# Recognition of a bacterial methylmalonyl-CoA mutase by a minibinder

Target, bacterial methylmalonyl-CoA mutase (possibly a single domain): MDGVGRRARVLIAKIGLDGHDRGARIVARALRDAGMEVIYTGRHVSTEAIASIAVAEDVDIVGVSILSGAHVPLVRSLVRALEAAGIRDEVDVVAGGTVSTRATRDELFALGVADVFAGGTPLPDVVRRVEEIALRRAAGRR

Starting minibinder, 82 residues: DEIVKEVIREVRGGDIPQYRFVYELYKRGYSPKEILKILRKHFKELNLSESYLSIVEIEINHFAENDQFDEFIEMIKLALEQ

Structure prediction before any mutation:
Amino acid sequence: MDGVGRRARVLIAKIGLDGHDRGARIVARALRDAGMEVIYTGRHVSTEAIASIAVAEDVDIVGVSILSGAHVPLVRSLVRALEAAGIRDEVDVVAGGTVSTRATRDELFALGVADVFAGGTPLPDVVRRVEEIALRRAAGRR
Amino acid sequence: DEIVKEVIREVRGGDIPQYRFVYELYKRGYSPKEILKILRKHFKELNLSESYLSIVEIEINHFAENDQFDEFIEMIKLALEQ
């Protein structure tokens, strides 16, 4: 058995209204360059589809980008889909996009989101914070 | 009903037809509540899966409940221009 541990597997998705997926593709590339396995779903996926892919690919982290501003209800829908799929405790969720208020951030954390990236968060900081979550998950599995 | 069928013909086959449908109905004076009802009735004609319909419904409800539906419509307009 390989004692090195496997690379973290991250699912990146965009949900809701979005004219472009440029930011999500850039994040996915940066995570890959940092050594993570990244699955990018493209635009316009449902939270049920995200949960299904997370099961099928055995992901560690689900990252969602929301540009419409409907973060709380869309993330609630995602959390419920992960629960229905039986893997809520097996994945961490991170959320980003146009998060603009402290109230929104607080509500997302209350839903059990592991981290929230406000608009304008530098890309290296996003990568570092996702790496930290992945490392904590690997340590907890040991 | 004939207005709705006309809008379906205008938007199906295009980019983000579910959001263009919302935009076009709003321009024609339909309320968010009416748009939700019409969407639920006609989503298959837009080639929208039931599970993605729920995403659009979540967004409509969110912005309507927060008195921000005009802002949502403007976001759709900007998305369509790209």

The site consists mainly of three target loops, Gly16 to His20, Arg43 to Ser46 and Leu67 to Ala70, together with Pro73 and Leu74 on an adjoining helix. All structures and binding outcomes here are computational predictions, not measurements.

## The center of the site

The first variant has aspartate in place of Glu59 and histidine in place of Phe72. Glu59 hydrogen-bonds to the target's Leu17 backbone and Ser68 while touching its Gly16 and Leu74; Phe72 rests on target Leu17. Predicted affinity falls sharply. No reliable binding mode emerges, perhaps because aspartate cannot reach as far, or because histidine suits leucine poorly.

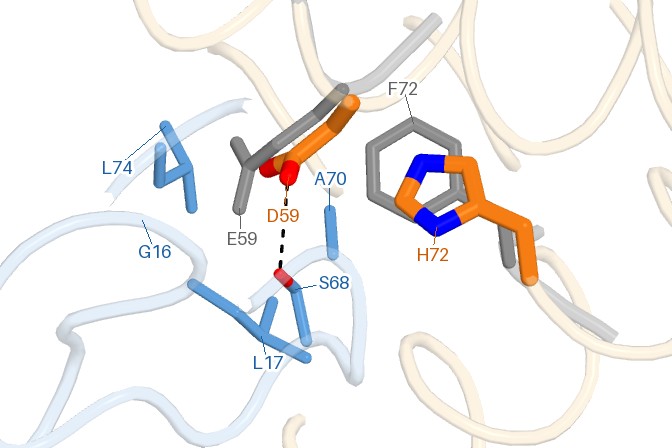
Aspartate in place of Glu59 and histidine in place of Phe72 near target Leu17 and Ser68, with old side chains gray, new ones orange and target residues blue. Only one of the repeated predictions is pictured each time, with dashes for its possible hydrogen bonds; the text goes by what most predictions agree on, which may be fewer bonds.

Glutamate in place of Tyr19 alters a residue that covers target Gly16 and Leu17 and hydrogen-bonds to the latter's backbone. The calculation strongly disfavors it. The binder's placement becomes uncertain, suggesting that a carboxylate cannot replace the ring against this loop.

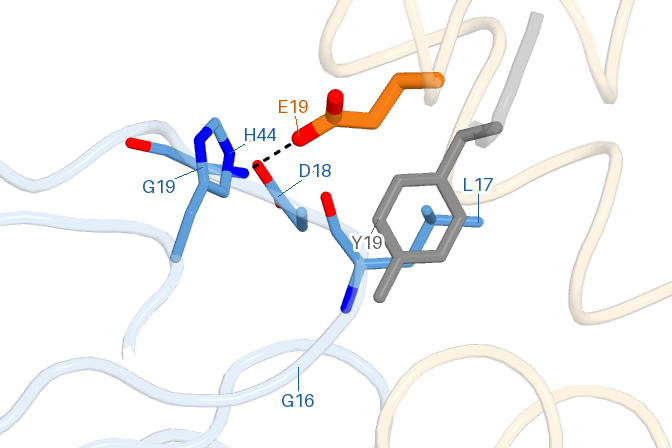
Glutamate in place of Tyr19, beside target Gly16 and Leu17.

Serine in place of Ile55 changes a contact with target Ser46 and Leu74. This variant scores far below the starting design. No convincing complex forms, probably because small, polar serine leaves a hydrophobic space unfilled.

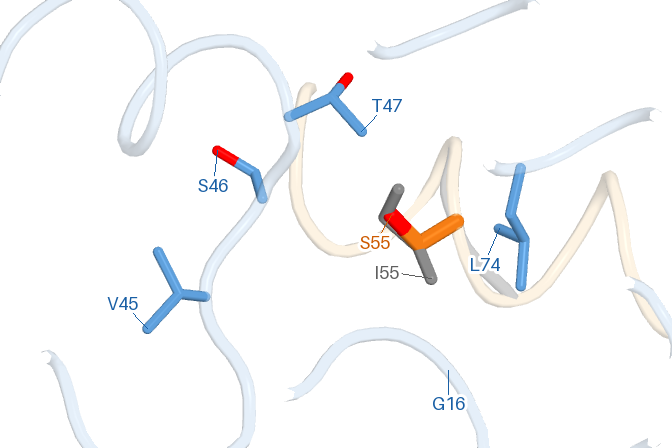
Serine in place of Ile55, near target Ser46 and Leu74.

## The His44 loop and the neighboring center

Next come asparagine in place of Ile16, which touches target His44, and glutamate in place of Tyr52, which lies across target His44, Val45 and Ser46. The pair is computed to be unfavorable. Asn16 hydrogen-bonds to target His44, but Glu52 only grazes it, and binder Ser51 and Ile55 lose their contacts with target Ser46. Lost packing may outweigh the new bond.

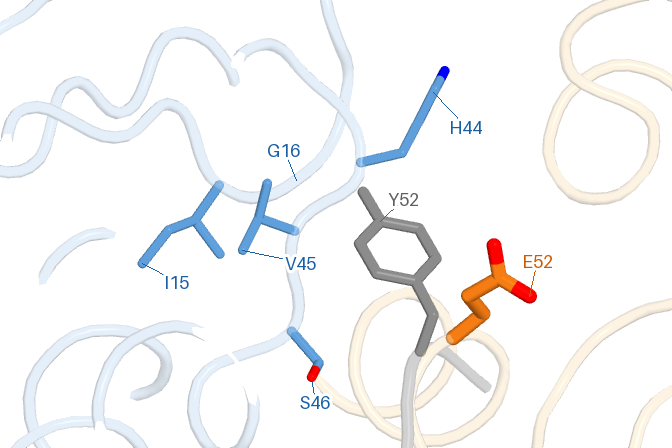
Glutamate in place of Tyr52, facing target His44, Val45 and Ser46.

Lysine in place of Glu59 reverses the charge of the residue bridging target Leu17 and Ser68. The result is far inferior by the score. The binder finds no well-defined position, plausibly because lysine cannot accept hydrogen bonds as glutamate does.

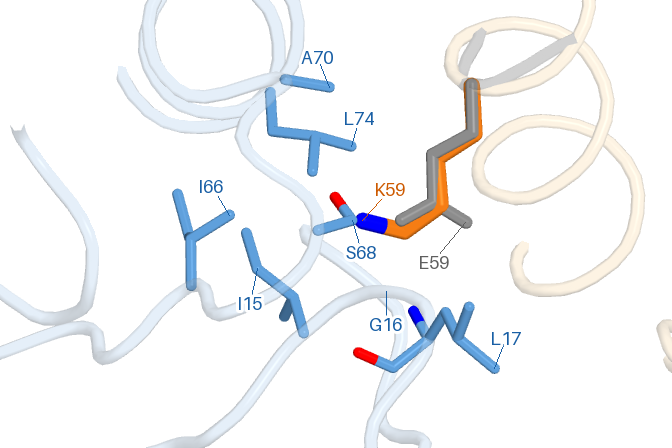
Lysine in place of Glu59, overlaid on the earlier design's pose near target Leu17 and Ser68.

Another variant combines glycine in place of Ser51, which bonds to target Ser46 and touches target Glu48, with aspartate in place of Tyr52 on the same loop. Predicted affinity is essentially unchanged, and the starting design is retained. Both new residues make only glancing contact, so the contacts do not explain this tolerance.

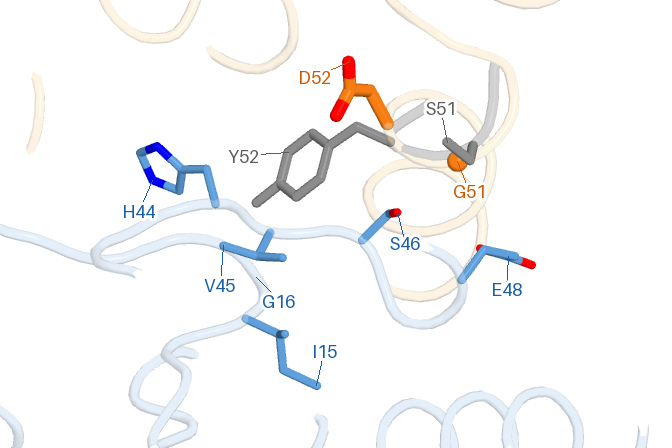
Glycine in place of Ser51 and aspartate in place of Tyr52, near target His44, Ser46 and Glu48.

## Around target Ser68

Tyrosine in place of His62, which lies on target Ala70 and Pro73, accompanies lysine in place of Met75, which touches target Ser68. The calculation favors this variant, making it the best design so far, and both mutations are carried forward. The contact partners stay the same. A larger ring may cover the nonpolar patch better, or lysine may suit the polar serine, but neither mutation can be credited alone.

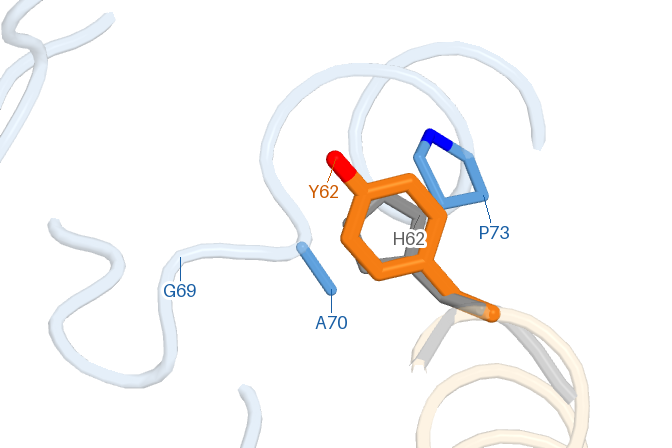
Tyrosine in place of His62, beside target Ala70 and Pro73.

On this background, tyrosine in place of Ile16, beside target His44, joins lysine in place of Glu59, the partner of target Leu17 and Ser68. Predicted affinity drops steeply. No dependable complex appears; Lys59 had that effect alone, so little can be learned about Tyr16.

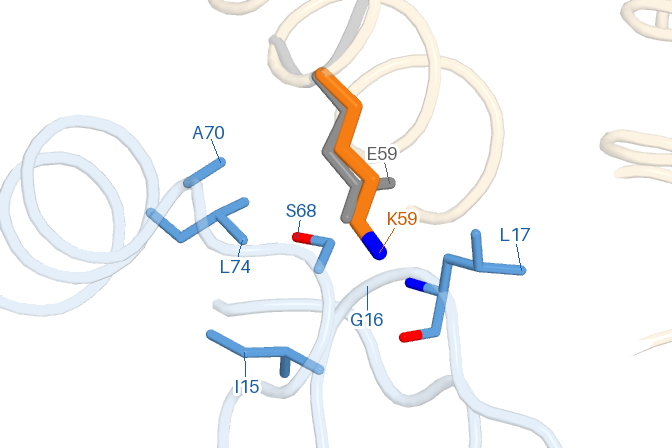
Lysine in place of Glu59, superimposed on the earlier design's pose near target Leu17, Ser68 and Leu74.

Leucine in place of Phe63 changes the side chain spanning target Ser68, Gly69 and Ala70. It scores far below the best design so far. Leu63 misses target Gly69, and distant contacts shift: binder Tyr19 trades its bond to target Leu17 for one to target Asp18, while binder Ile55 leaves target Leu74. A flat ring over the glycine may help seat the whole binder.

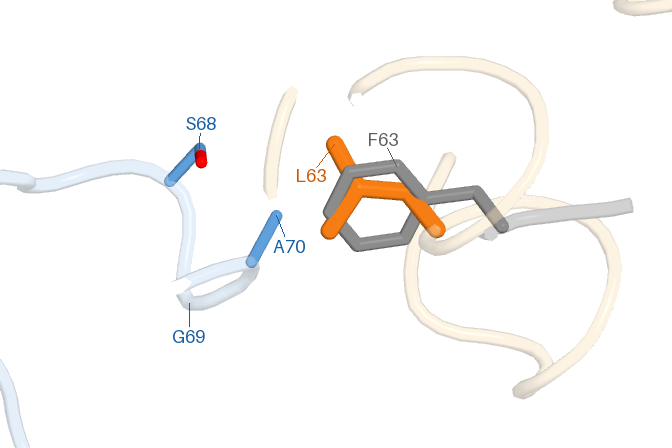
Leucine in place of Phe63, by target Ser68, Gly69 and Ala70.

With leucine in place of Lys75, the neighbor of target Ser68, predicted affinity falls. Leu75 still touches that serine, but binder Phe63 loses target Ala70. A long, unbranched side chain, like lysine or the original methionine, may fit more easily.

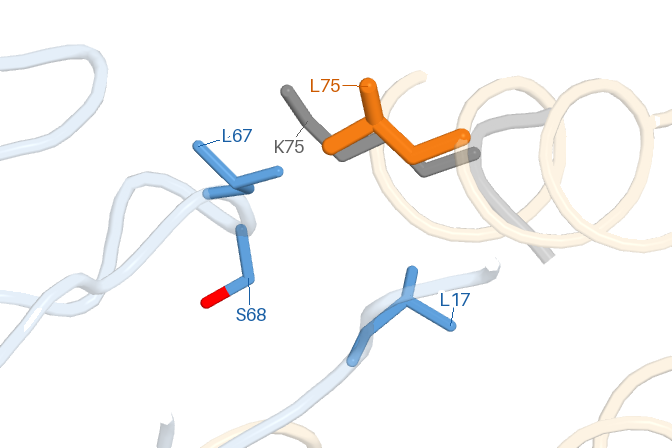
Leucine in place of Lys75, near target Leu67 and Ser68.

## The Leu17 loop

Histidine in place of Ala79 enlarges a residue that only brushes target Leu17, Asp18 and Gly19. The variant scores about level and is not kept. His79 settles against target Gly19 while binder Ile16 loses target His44, changes that may cancel.

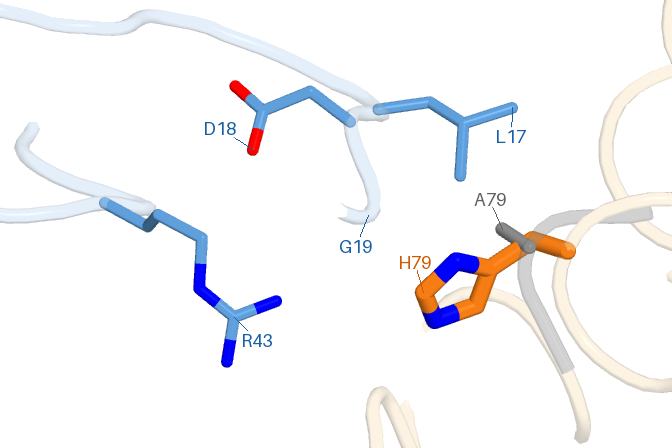
Histidine in place of Ala79, near target Leu17, Asp18 and Gly19.

Methionine in place of Glu59, the link to target Leu17 and Ser68, is paired with phenylalanine in place of Tyr62, over target Ala70 and Pro73. The combination is disfavored by the calculation. Phe62 keeps those contacts, and Met59 lies against target Gly16 and Leu17, but glutamate's hydrogen bonds vanish, as does the bond from binder Tyr19. Packing, with a new bond from binder Tyr52 to the target's Gly16 backbone, seems to compensate only partly.

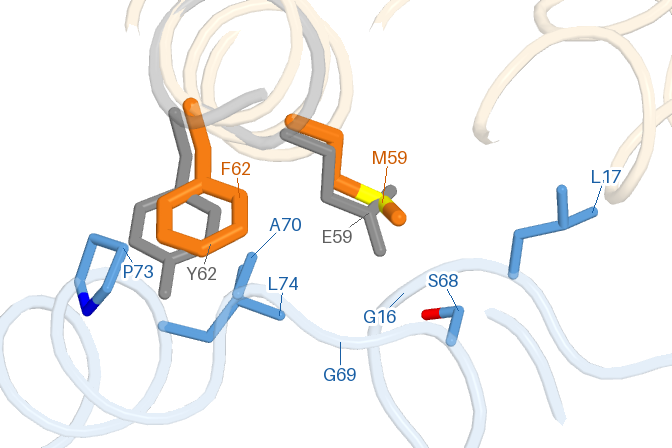
Methionine in place of Glu59 and phenylalanine in place of Tyr62, near target Leu17, Ser68, Ala70 and Pro73.

## Around target His44

Glutamate in place of Lys37, which has no steady target contact, comes with isoleucine in place of Tyr52, which spans target His44 to Ser46. This variant is inferior by the score. Ile52 keeps target Val45 and Ser46 but not His44, and binder Ser51 loses its hydrogen bond. Reduced coverage is a plausible cause, though the charge reversal could contribute.

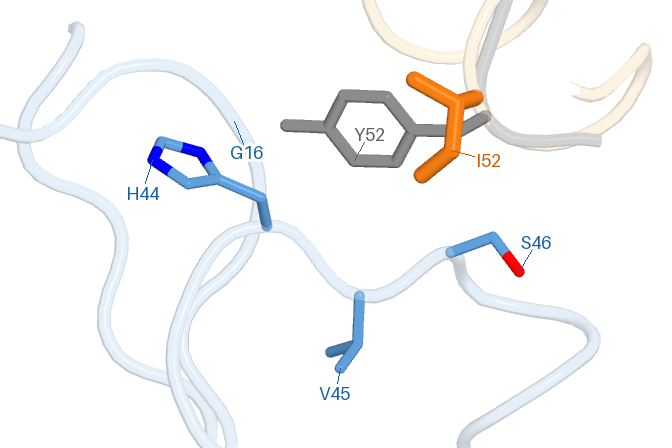
Isoleucine in place of Tyr52, beside target His44, Val45 and Ser46.

Valine in place of Ile16 and glutamate in place of Tyr52 alter two residues touching target His44. Predicted affinity declines. Val16 preserves its contact, whereas Glu52 merely skims target Ser46, and binder Phe63 loses target Ala70. Glutamate again appears poorly suited to this loop, although it is not tested alone.

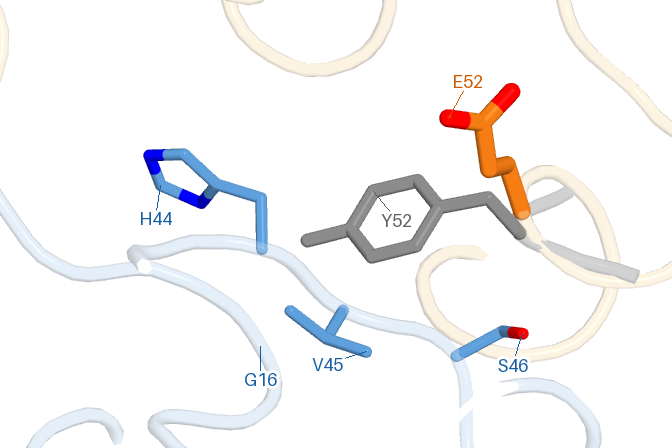
Glutamate in place of Tyr52, near target Gly16, His44 and Ser46.

## The Gly69 to Pro73 patch

Proline in place of Tyr62 and leucine in place of Phe63 change the neighbors covering target Ser68 to Ala70 and Pro73. The pair is computed to be highly unfavorable. No clear docking arrangement remains. Leu63 is already costly alone, and proline probably distorts the binder's helix as well.

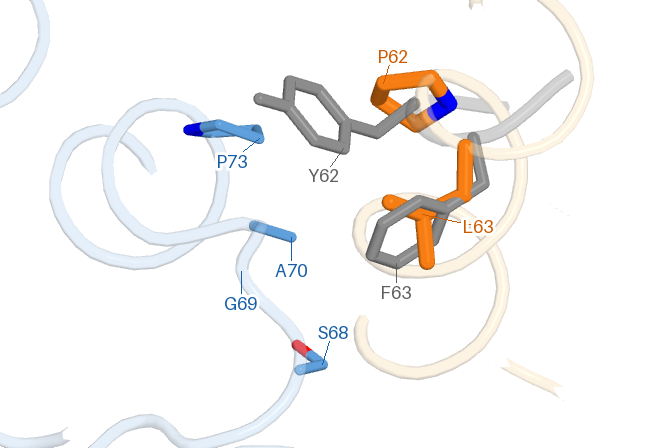
Proline in place of Tyr62 and leucine in place of Phe63, by target Gly69, Ala70 and Pro73.

## Between the Leu17 and His44 loops

Threonine in place of Tyr52, along target His44 to Ser46, is combined with tyrosine in place of Phe72, on target Leu17. The variant scores far below the best design so far. Tyr72 keeps its contact, but Thr52 scarcely reaches target Ser46. Binder Asp15 loses a salt bridge to target Arg43, and binder Glu59 its bond to target Ser68, suggesting that one or both mutations shift the binder.

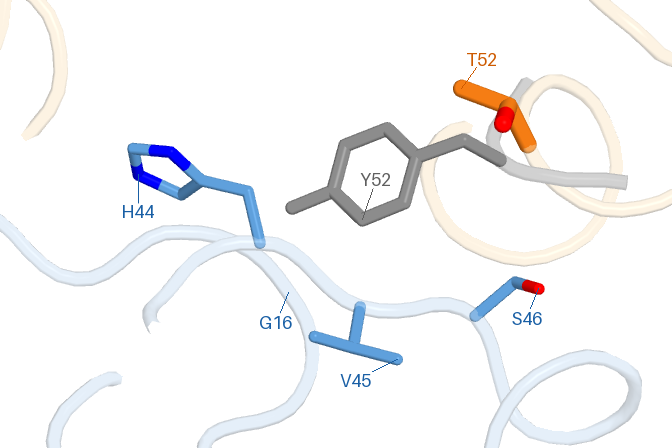
Threonine in place of Tyr52, facing target His44, Val45 and Ser46.

Glutamine in place of Ile16 changes the loop residue resting on target His44. Predicted affinity rises, and the mutation is kept. Gln16 touches target Asp18 and His44, hydrogen-bonding to the former's backbone and to the latter. Further bonds join binder Asp15 to target His20, and binder Tyr52 and Lys75 to the backbones of target Gly16 and Ser68, respectively, although binder Phe72 leaves target Leu17. Glutamine's amide apparently reaches far enough to bridge two loops, whereas the shorter asparagine bonds to only one.

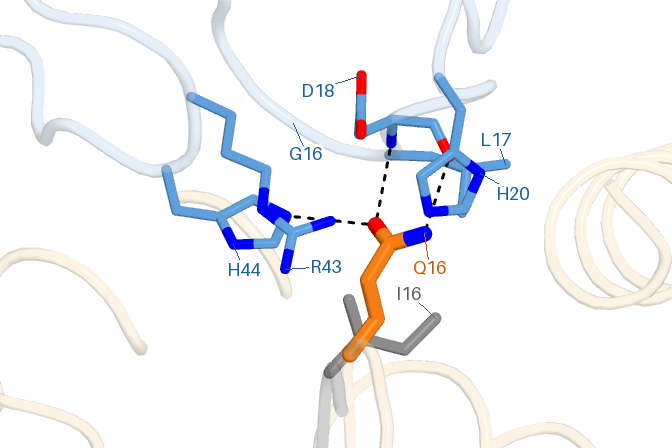
Glutamine in place of Ile16, near target Asp18, His20 and His44.

## The complete interface

The best design overall carries glutamine in place of Ile16, tyrosine in place of His62 and lysine in place of Met75. It scores far above the starting design, and its interface is predicted with confidence.

Final sequence: DEIVKEVIREVRGGDQPQYRFVYELYKRGYSPKEILKILRKHFKELNLSESYLSIVEIEINYFAENDQFDEFIEKIKLALEQ

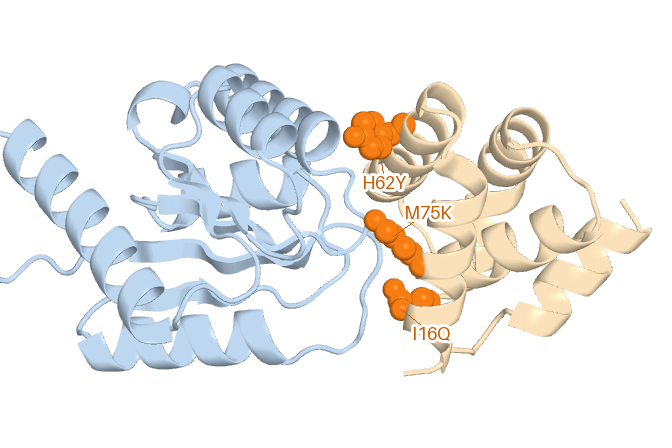
The final complex, with the target pale blue, the binder pale orange and side chains that differ from the start as orange spheres.

The predictions favor a binder with a hydrogen-bond acceptor of glutamate's reach at position 59, linking the target's Leu17 backbone and Ser68. Around it they favor aromatic Tyr19 against target Gly16 and Leu17, hydrophobic Ile55 against target Leu74, and the flat ring of Phe63 over target Gly69. At the edges, they prefer a long amide at binder position 16 and the pairing of Tyr62 with Lys75. Tyrosine is the safest choice at binder position 52, although aspartate is tolerated alongside Gly51.

In the binder, the predictions argue against lysine at 59, glutamate at 19, serine at 55 and leucine at 63 or 75. On the weaker evidence of paired mutations, they also discourage shortening or neutralizing Glu59, putting glutamate, isoleucine or threonine at 52, and introducing proline into the contact helix.